The target was a PadR-family transcription regulator, annotated by its N-terminal domain, from Gemmatimonas sp. SG8_17.

Target sequence: MGRRQATDEASTLTPLMFQILVALSQGERHGYAIMQEIEERTGGAFTIGAGSLYRSIKQLVDARFIVELEETSPAHRQRRHYRLTPAGRKRAKLEARVFGDMVEWARDARLLDPYKA

Starting antibody Fv: VH: DVQLQESGPSLVKPSQTLSLTCSVTGDSISKYAWSWIRKFPGNRLEYMGYVGEGGDTDYNPSLKSRISITRDTSKNQYYLDLNSVTTEDTATYYCANSFLDYWGQGTLVTVSA VL: DIVLTQSPATLSVTPGNSVSLSCRASQSVDNQLHWYQQKSHESPRLLIKFASTLASGIPSRFSGSGSGTDFTLSINSVETEDFGMYFCQQEEDEPWTFGGGTKLEIK

Structure prediction before any mutation:
């Protein structure tokens, strides 16, 4: 069992990884609920495959930005939930600031259309 | 079931280092971030800081020059060291996971000459 | 630091009556507000997470509401086992902070 390197191996999040962190910012969720929230926030423009979702979840767990919690529900089969760690919350805030700055840069370059209506 | 138990001295003299151990059973400490919290006389709670799943730490700025939180994953324990204590550090000290849903029973530490 | 102000400081109630406890944050904490109970000689016990989600094993007479800066913990039909201290805690911004507490005591 090898320990991960001390270097920052998660220097760049994929868009899906970031969306998972955002979906978990408001509380614990199981994977279906994460997928559902991402689809709602993107207006249903893209469907996310379960395989891609769970691969990204594994990467976030391995990077220690989220943790897997197990619960047994009296009403349901055993389900796995995920929760944002303190490190994951810090990373999500950093990533959100970076994207906000990039949007402002794009606005300064006149790539954004602030009004259509 | 995750269980946490604080241990260490109940009396510490001013200017010394307060050192506490939290023993965790029921899960590996490498799975979560782990916290120390203290409760002063008068029921004021203060979050002291955590050691993360990867060994990173984050401390309350009010304590950052005096506090160290470390862990030993082979013993499934994590530790609090608080340097240069004064009588104002008299409190009940709790270990907890970072989500604050599993707590130890707490240990009263009195700082007195 | 985000200051959480709890009121009242002490609340006297006859068992069977209902009560509401207030927690006000100095700035928005979104839904990152949790409620704890601490009885004498016990460690804190999580009651409500994320403003309104009941923690596992907590009786349904407890409920939470609010978002942003104003939060309420409600206890419907208080039982004798409910007397003790109640704290709110925020995790929106570091350092994480607790409210000063409300003591629930028998009238």

Numbering is sequential along each chain, and residues not marked VH or VL belong to the target. The site comprised the S25–E28 segment, strand residues V67, L69, R83 and L84, loop residues including R64 and T85, and a helix bearing P86, R89 and K93. All structures were computed, and effects on binding were inferred from them rather than measured. Each variant was compared with the best design so far, termed the template.

VL E91Q replaced a CDR-L3 glutamate that formed a salt bridge with R83. The substitution was predicted to improve binding and was carried forward. VL Q91 held R83 through a hydrogen bond, suggesting that a neutral polar partner sufficed. VL E92 also gained a salt bridge with K93, although several VH contacts lapsed, so the benefit may not have been local.

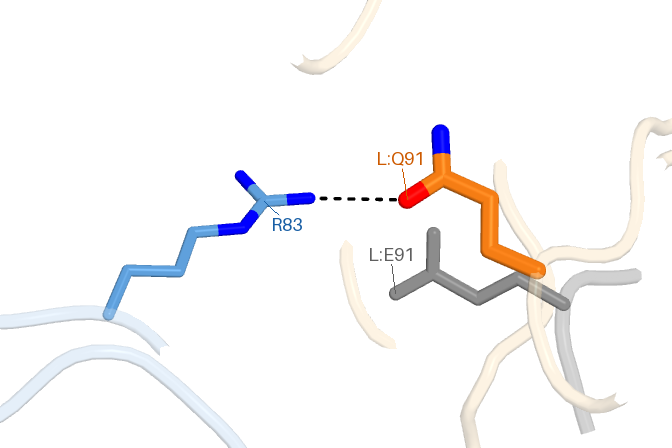
VL E91Q beside R83, with the old side chain in gray, the new one in orange and target residues in blue. Only one of the repeated predictions is pictured each time, with dashes for its possible hydrogen bonds; the text goes by what most predictions agree on, which may be fewer bonds.

VH A33F and VL D93E altered two residues without steady target contacts in the template. The modelled interface improved, and both were retained. VH F33 packed against T85 and P86, VL E93 grazed K93, and VH D56 gained a salt bridge with R64. The ring plausibly covered surface beyond alanine's reach, but its contribution was not isolated.

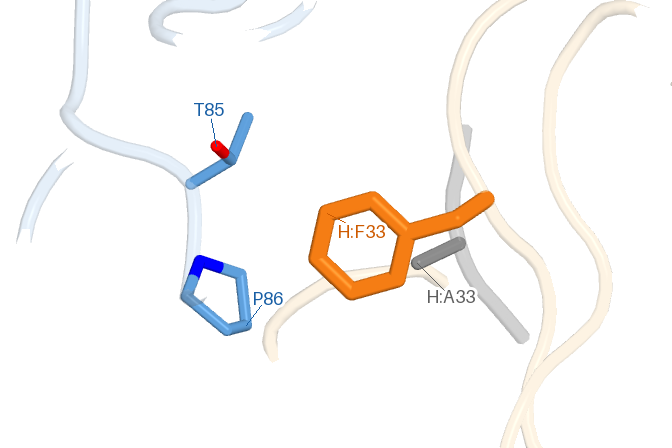
VH A33F with T85 and P86.

VL D30N and VL Q91F changed the hydrogen-bond partners of Q26 and R83, respectively. Binding was predicted to be severely impaired, and no reliable pose emerged. Phenylalanine cannot reproduce the side-chain hydrogen bond to R83, though the lost charge at VL 30 may also have mattered.

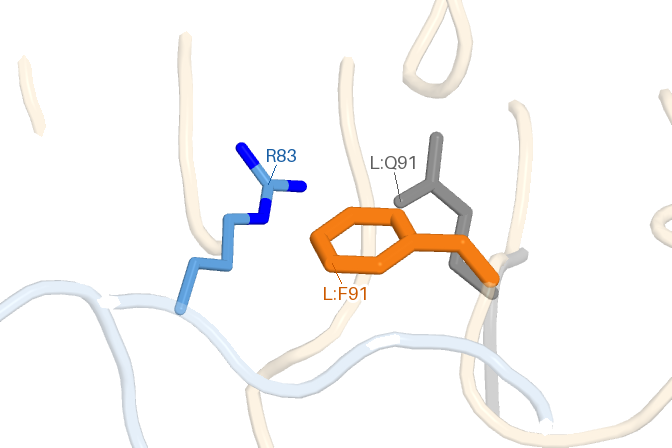
VL Q91F near R83, with the variant superimposed on the template's pose.

VL N31S shortened a residue that lay against Q26 and hydrogen-bonded to its backbone, while VL E94W replaced one packed on P86. The modelled interface deteriorated sharply. VL S31 hardly reached Q26, VL W94 found no steady partner, and the bond from VL Q91 to R83 disappeared along with some VH contacts. New VH contacts with P86, A87 and K90 apparently could not compensate.

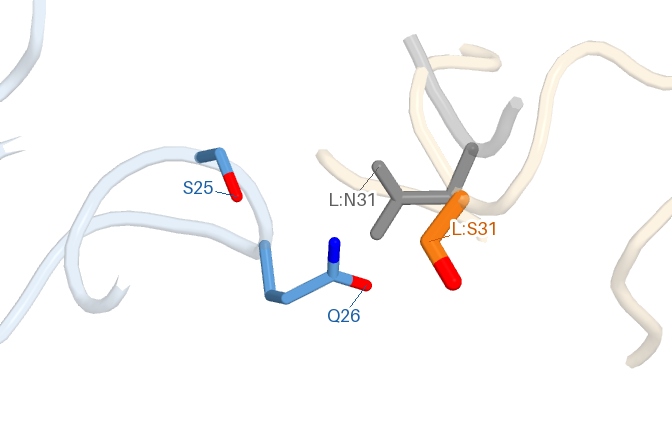
VL N31S with S25 and Q26.

VH D56G and VL K49D targeted residues that formed salt bridges with R64 and E28, respectively. A large loss of binding was predicted, with no dependable placement of the Fv. Glycine offered R64 no side chain, and aspartate would be expected to repel E28.

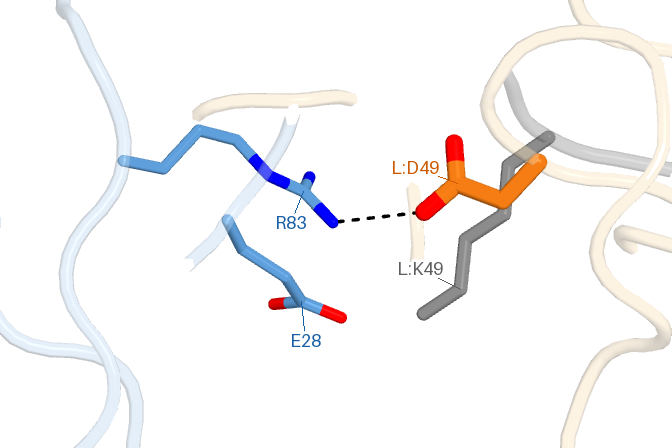
VL K49D with E28 and R83.

VL T53S removed a methyl group from a CDR-L2 residue with no steady target contact. Predicted binding was essentially unchanged, and the template was kept. The pose shifted, but serine likewise stayed clear of the target, consistent with a peripheral position.

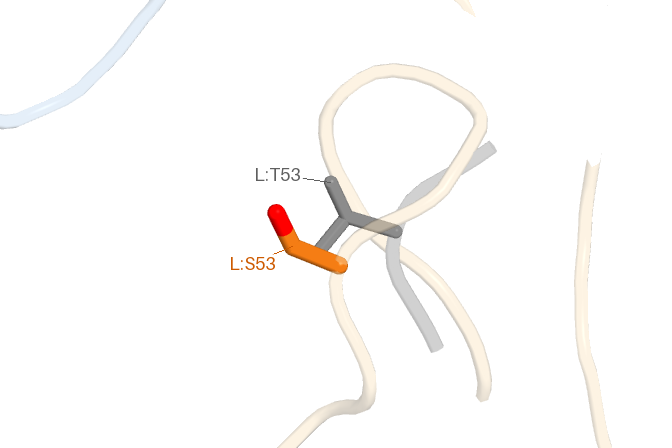
VL T53S, with no target residue close enough to be drawn.

VL Q32E charged a glutamine that hydrogen-bonded to the S25 backbone and to R89, against which it also packed; VL K49R enlarged the partner of E28. Together they were predicted to impair binding greatly, leaving the pose uncertain. Although both charges looked complementary, glutamate lacks the amide donor that may have engaged S25, and arginine may have fitted poorly.

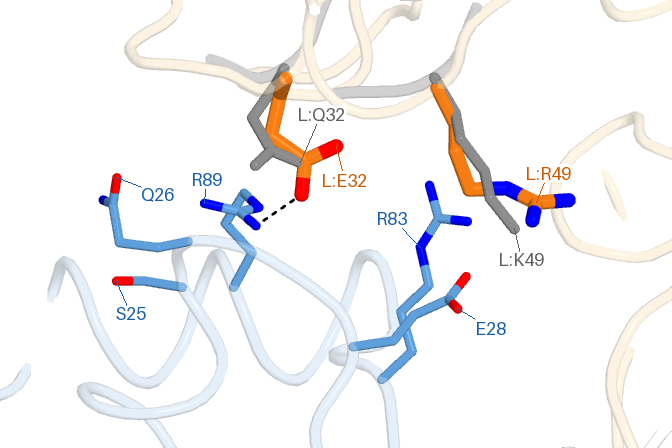
VL Q32E and VL K49R with S25, Q26, E28, R83 and R89.

VH Y50K replaced a CDR-H2 tyrosine that only brushed P86. The modelled interface deteriorated. Lysine made no steady contact and the pose moved: VH F33 left T85, VH Y32 exchanged V67 and the E68 backbone for L69, and VH K31 paired with E68 but approached the like-charged R80. This rearrangement probably mattered more than the marginal contact lost.

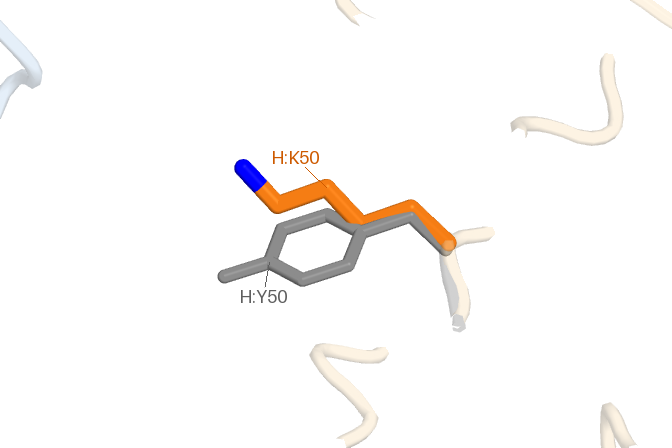
VH Y50K, with the template superimposed on the new pose and no target residue near enough to be drawn.

VH F33I and VH F99W changed the rings packed against T85 and P86, and against V67 and R83, respectively. The pair was predicted to impair binding. VH W99 additionally reached L69, but VH I33 lost T85, the VH D56 salt bridge with R64 broke, and VL E94 traded P86 for K90. The altered side-chain shapes may have fitted the surface less well overall.

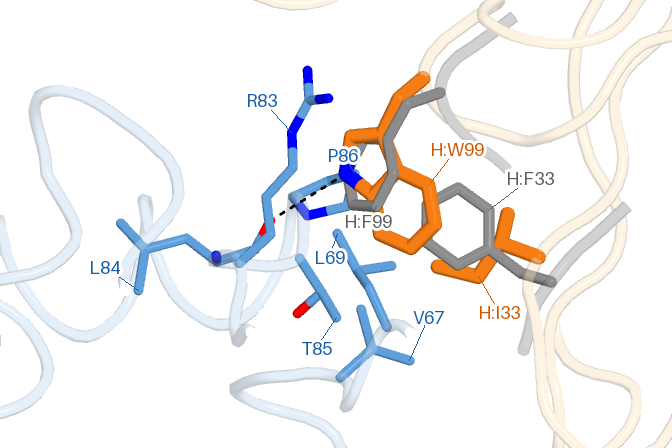
VH F99W and VH F33I with V67, L69 and R83–P86.

VH E53T shortened a residue that packed on R64 and made a backbone hydrogen bond to it, and VL F50L removed a ring lying across Q26, G27, E28 and R83. The modelled interface worsened. Both smaller residues made only glancing contacts, and VH Y32 lost V67 and E68, suggesting that looser packing was responsible.

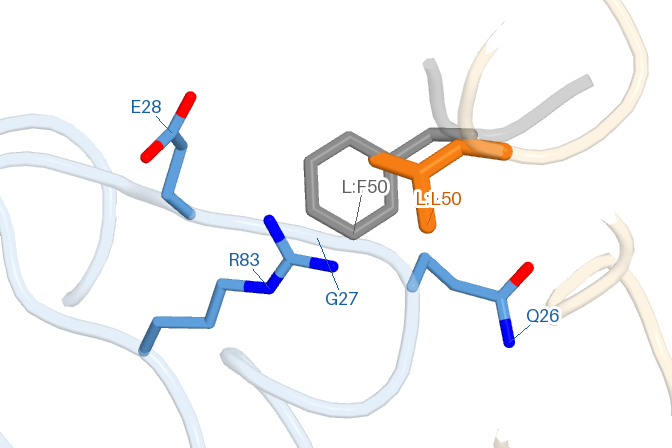
VL F50L with Q26, G27, E28 and R83.

VH Y32G removed a side chain that packed on V67, at a position hydrogen-bonded to the E68 backbone. It was combined with VL E92D, where glutamate formed salt bridges with R89 and K93 and a backbone hydrogen bond to K93. Binding was predicted to improve, and this variant became the template. VL D92 preserved those interactions, VH G32 scarcely touched V67, and VH D56 added packing on R64. These contacts did not clearly explain the gain.

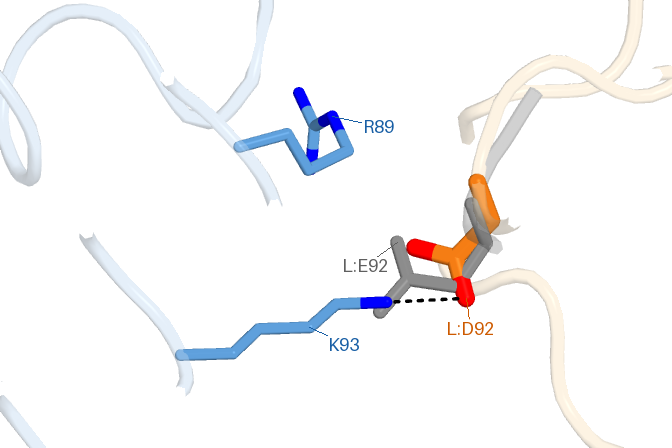
VL E92D with R89 and K93.

VL K49H and VL W96F altered the salt-bridge partner of E28 and a ring resting on P86. The modelled interface deteriorated markedly, and no pose could be assigned with confidence. Histidine, shorter and mostly neutral, would be a poor partner for E28, while phenylalanine might cover P86 less fully.

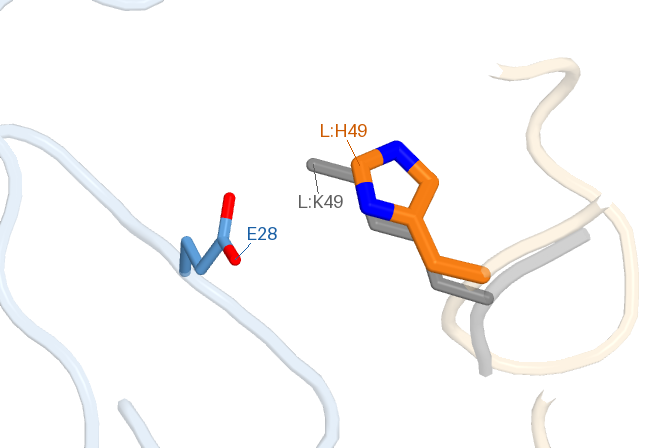
VL K49H near E28, with the variant superimposed on the template's pose.

VH F99Y added a hydroxyl to the ring contacting V67, L69, R83 and L84, and VL N31D charged an amide that packed on Q26 and hydrogen-bonded to its backbone and side chain. Severely impaired binding was predicted. VH Y99 gained a hydrogen bond to the L84 backbone but lost packing on L69 and L84. VL D31 still touched Q26 without either hydrogen bond, plausibly because aspartate lacks the amide donor.

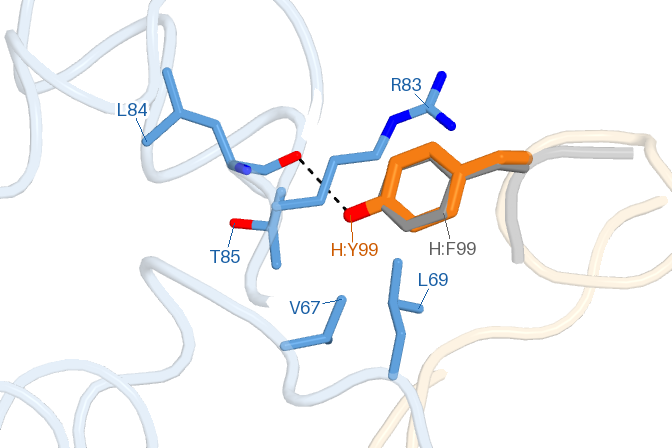
VH F99Y with V67, L69, R83, L84 and T85.

VH F33W enlarged the ring packed on V67, T85 and P86, while VH D56I replaced an acid that lay against R64 in a salt bridge. The modelled interface deteriorated. VH W33 lost P86, and VH I56 only skimmed Q5 and R64. VH E53 took over the salt bridge but lost its backbone hydrogen bond. Poorer packing at either position could have contributed.

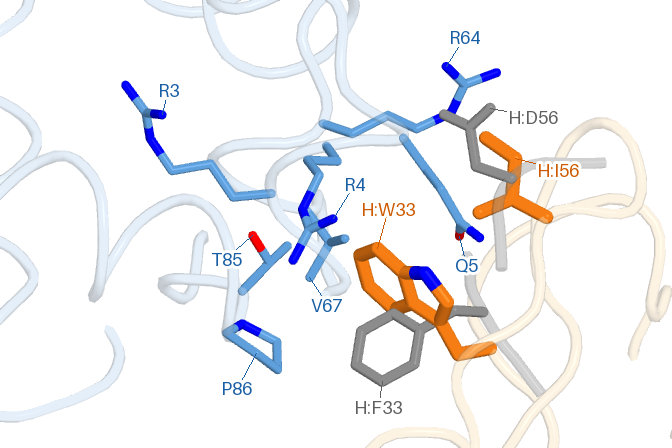
VH F33W and VH D56I with R3–Q5, R64, V67, T85 and P86.

VH D27T and VH D56N neutralized an aspartate close to the like-charged E70 and another paired with R64. Little change in binding was predicted, so the template stood. VH T27 packed on E70, and VH N56 stayed against R64 without a salt bridge. Either that bridge was dispensable or relief of repulsion offset its loss.

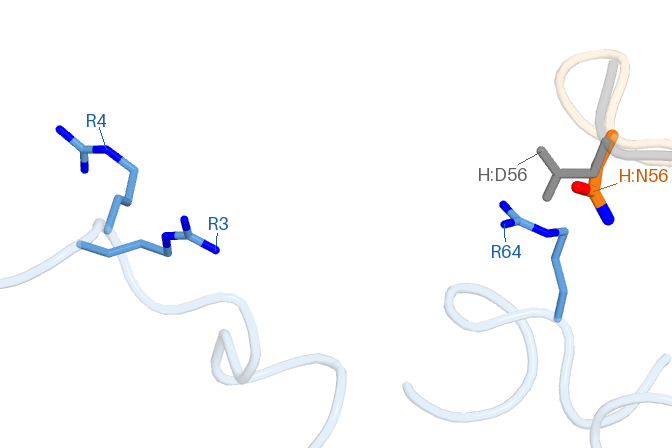
VH D56N with R3, R4 and R64.

VH Y50K, again replacing a faint contact with P86, was paired with VH D56E, which lengthened the acid bound to R64. The modelled interface was comparable to the template's, and neither substitution was adopted. VH K50 grazed P86, and VH E56 retained both packing and salt bridge. The earlier cost of lysine therefore seemed to depend on context.

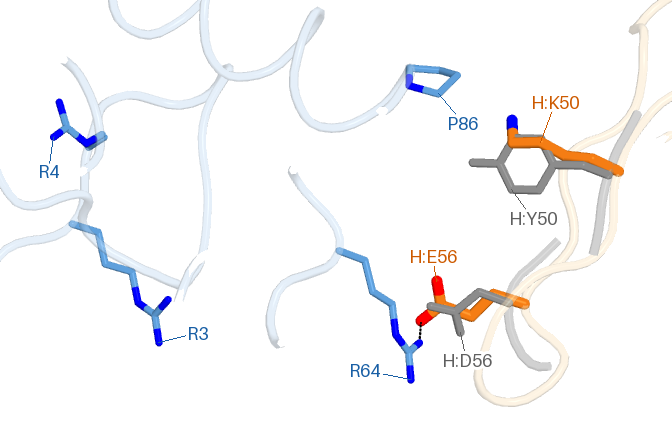
VH D56E and VH Y50K with R3, R4, R64 and P86.

The best design carried VH Y32G and A33F with VL E91Q, E92D and D93E. It was predicted to bind far better than the starting Fv, and its interface was modelled with confidence.

Final sequence: VH: DVQLQESGPSLVKPSQTLSLTCSVTGDSISKGFWSWIRKFPGNRLEYMGYVGEGGDTDYNPSLKSRISITRDTSKNQYYLDLNSVTTEDTATYYCANSFLDYWGQGTLVTVSA VL: DIVLTQSPATLSVTPGNSVSLSCRASQSVDNQLHWYQQKSHESPRLLIKFASTLASGIPSRFSGSGSGTDFTLSINSVETEDFGMYFCQQQDEEPWTFGGGTKLEIK

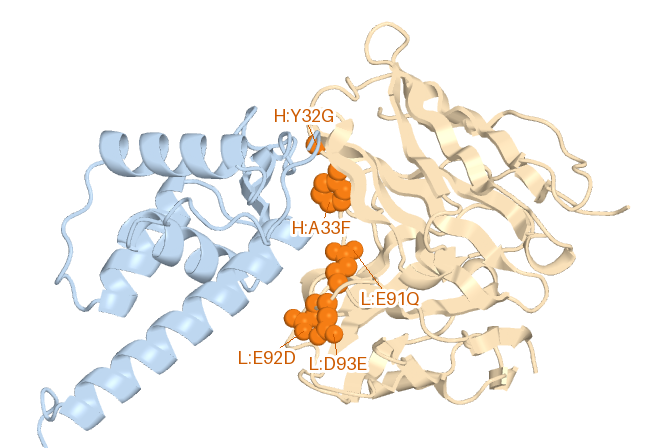
The final complex, with the target in pale blue, the Fv in pale orange and side chains differing from the start as orange spheres.

Overall, the predictions favored aromatic packing flanked by precisely matched polar groups. Phenylalanine suited VH 33 and VH 99 over V67, L69 and R83–P86, and VL 50 over G27, E28 and R83, with VL W96 on P86. The S25–E28 segment appeared to prefer the amides of VL N31 and Q32, together with VL D30 at Q26 and VL K49 at E28. Among the basic residues, R83 was well served by neutral VL Q91, R89 and K93 by an acid at VL 92, and R64 by VH E53 plus an acid or amide at VH 56. VH 32 needed no side chain in the final combination.

The predictions disfavored variants that replaced VL K49, turned the CDR-L1 amides into acids, resized the contacting rings, or placed phenylalanine at VL 91 or glycine or isoleucine at VH 56. Each of these changes was accompanied by another substitution, so their individual costs remained unresolved.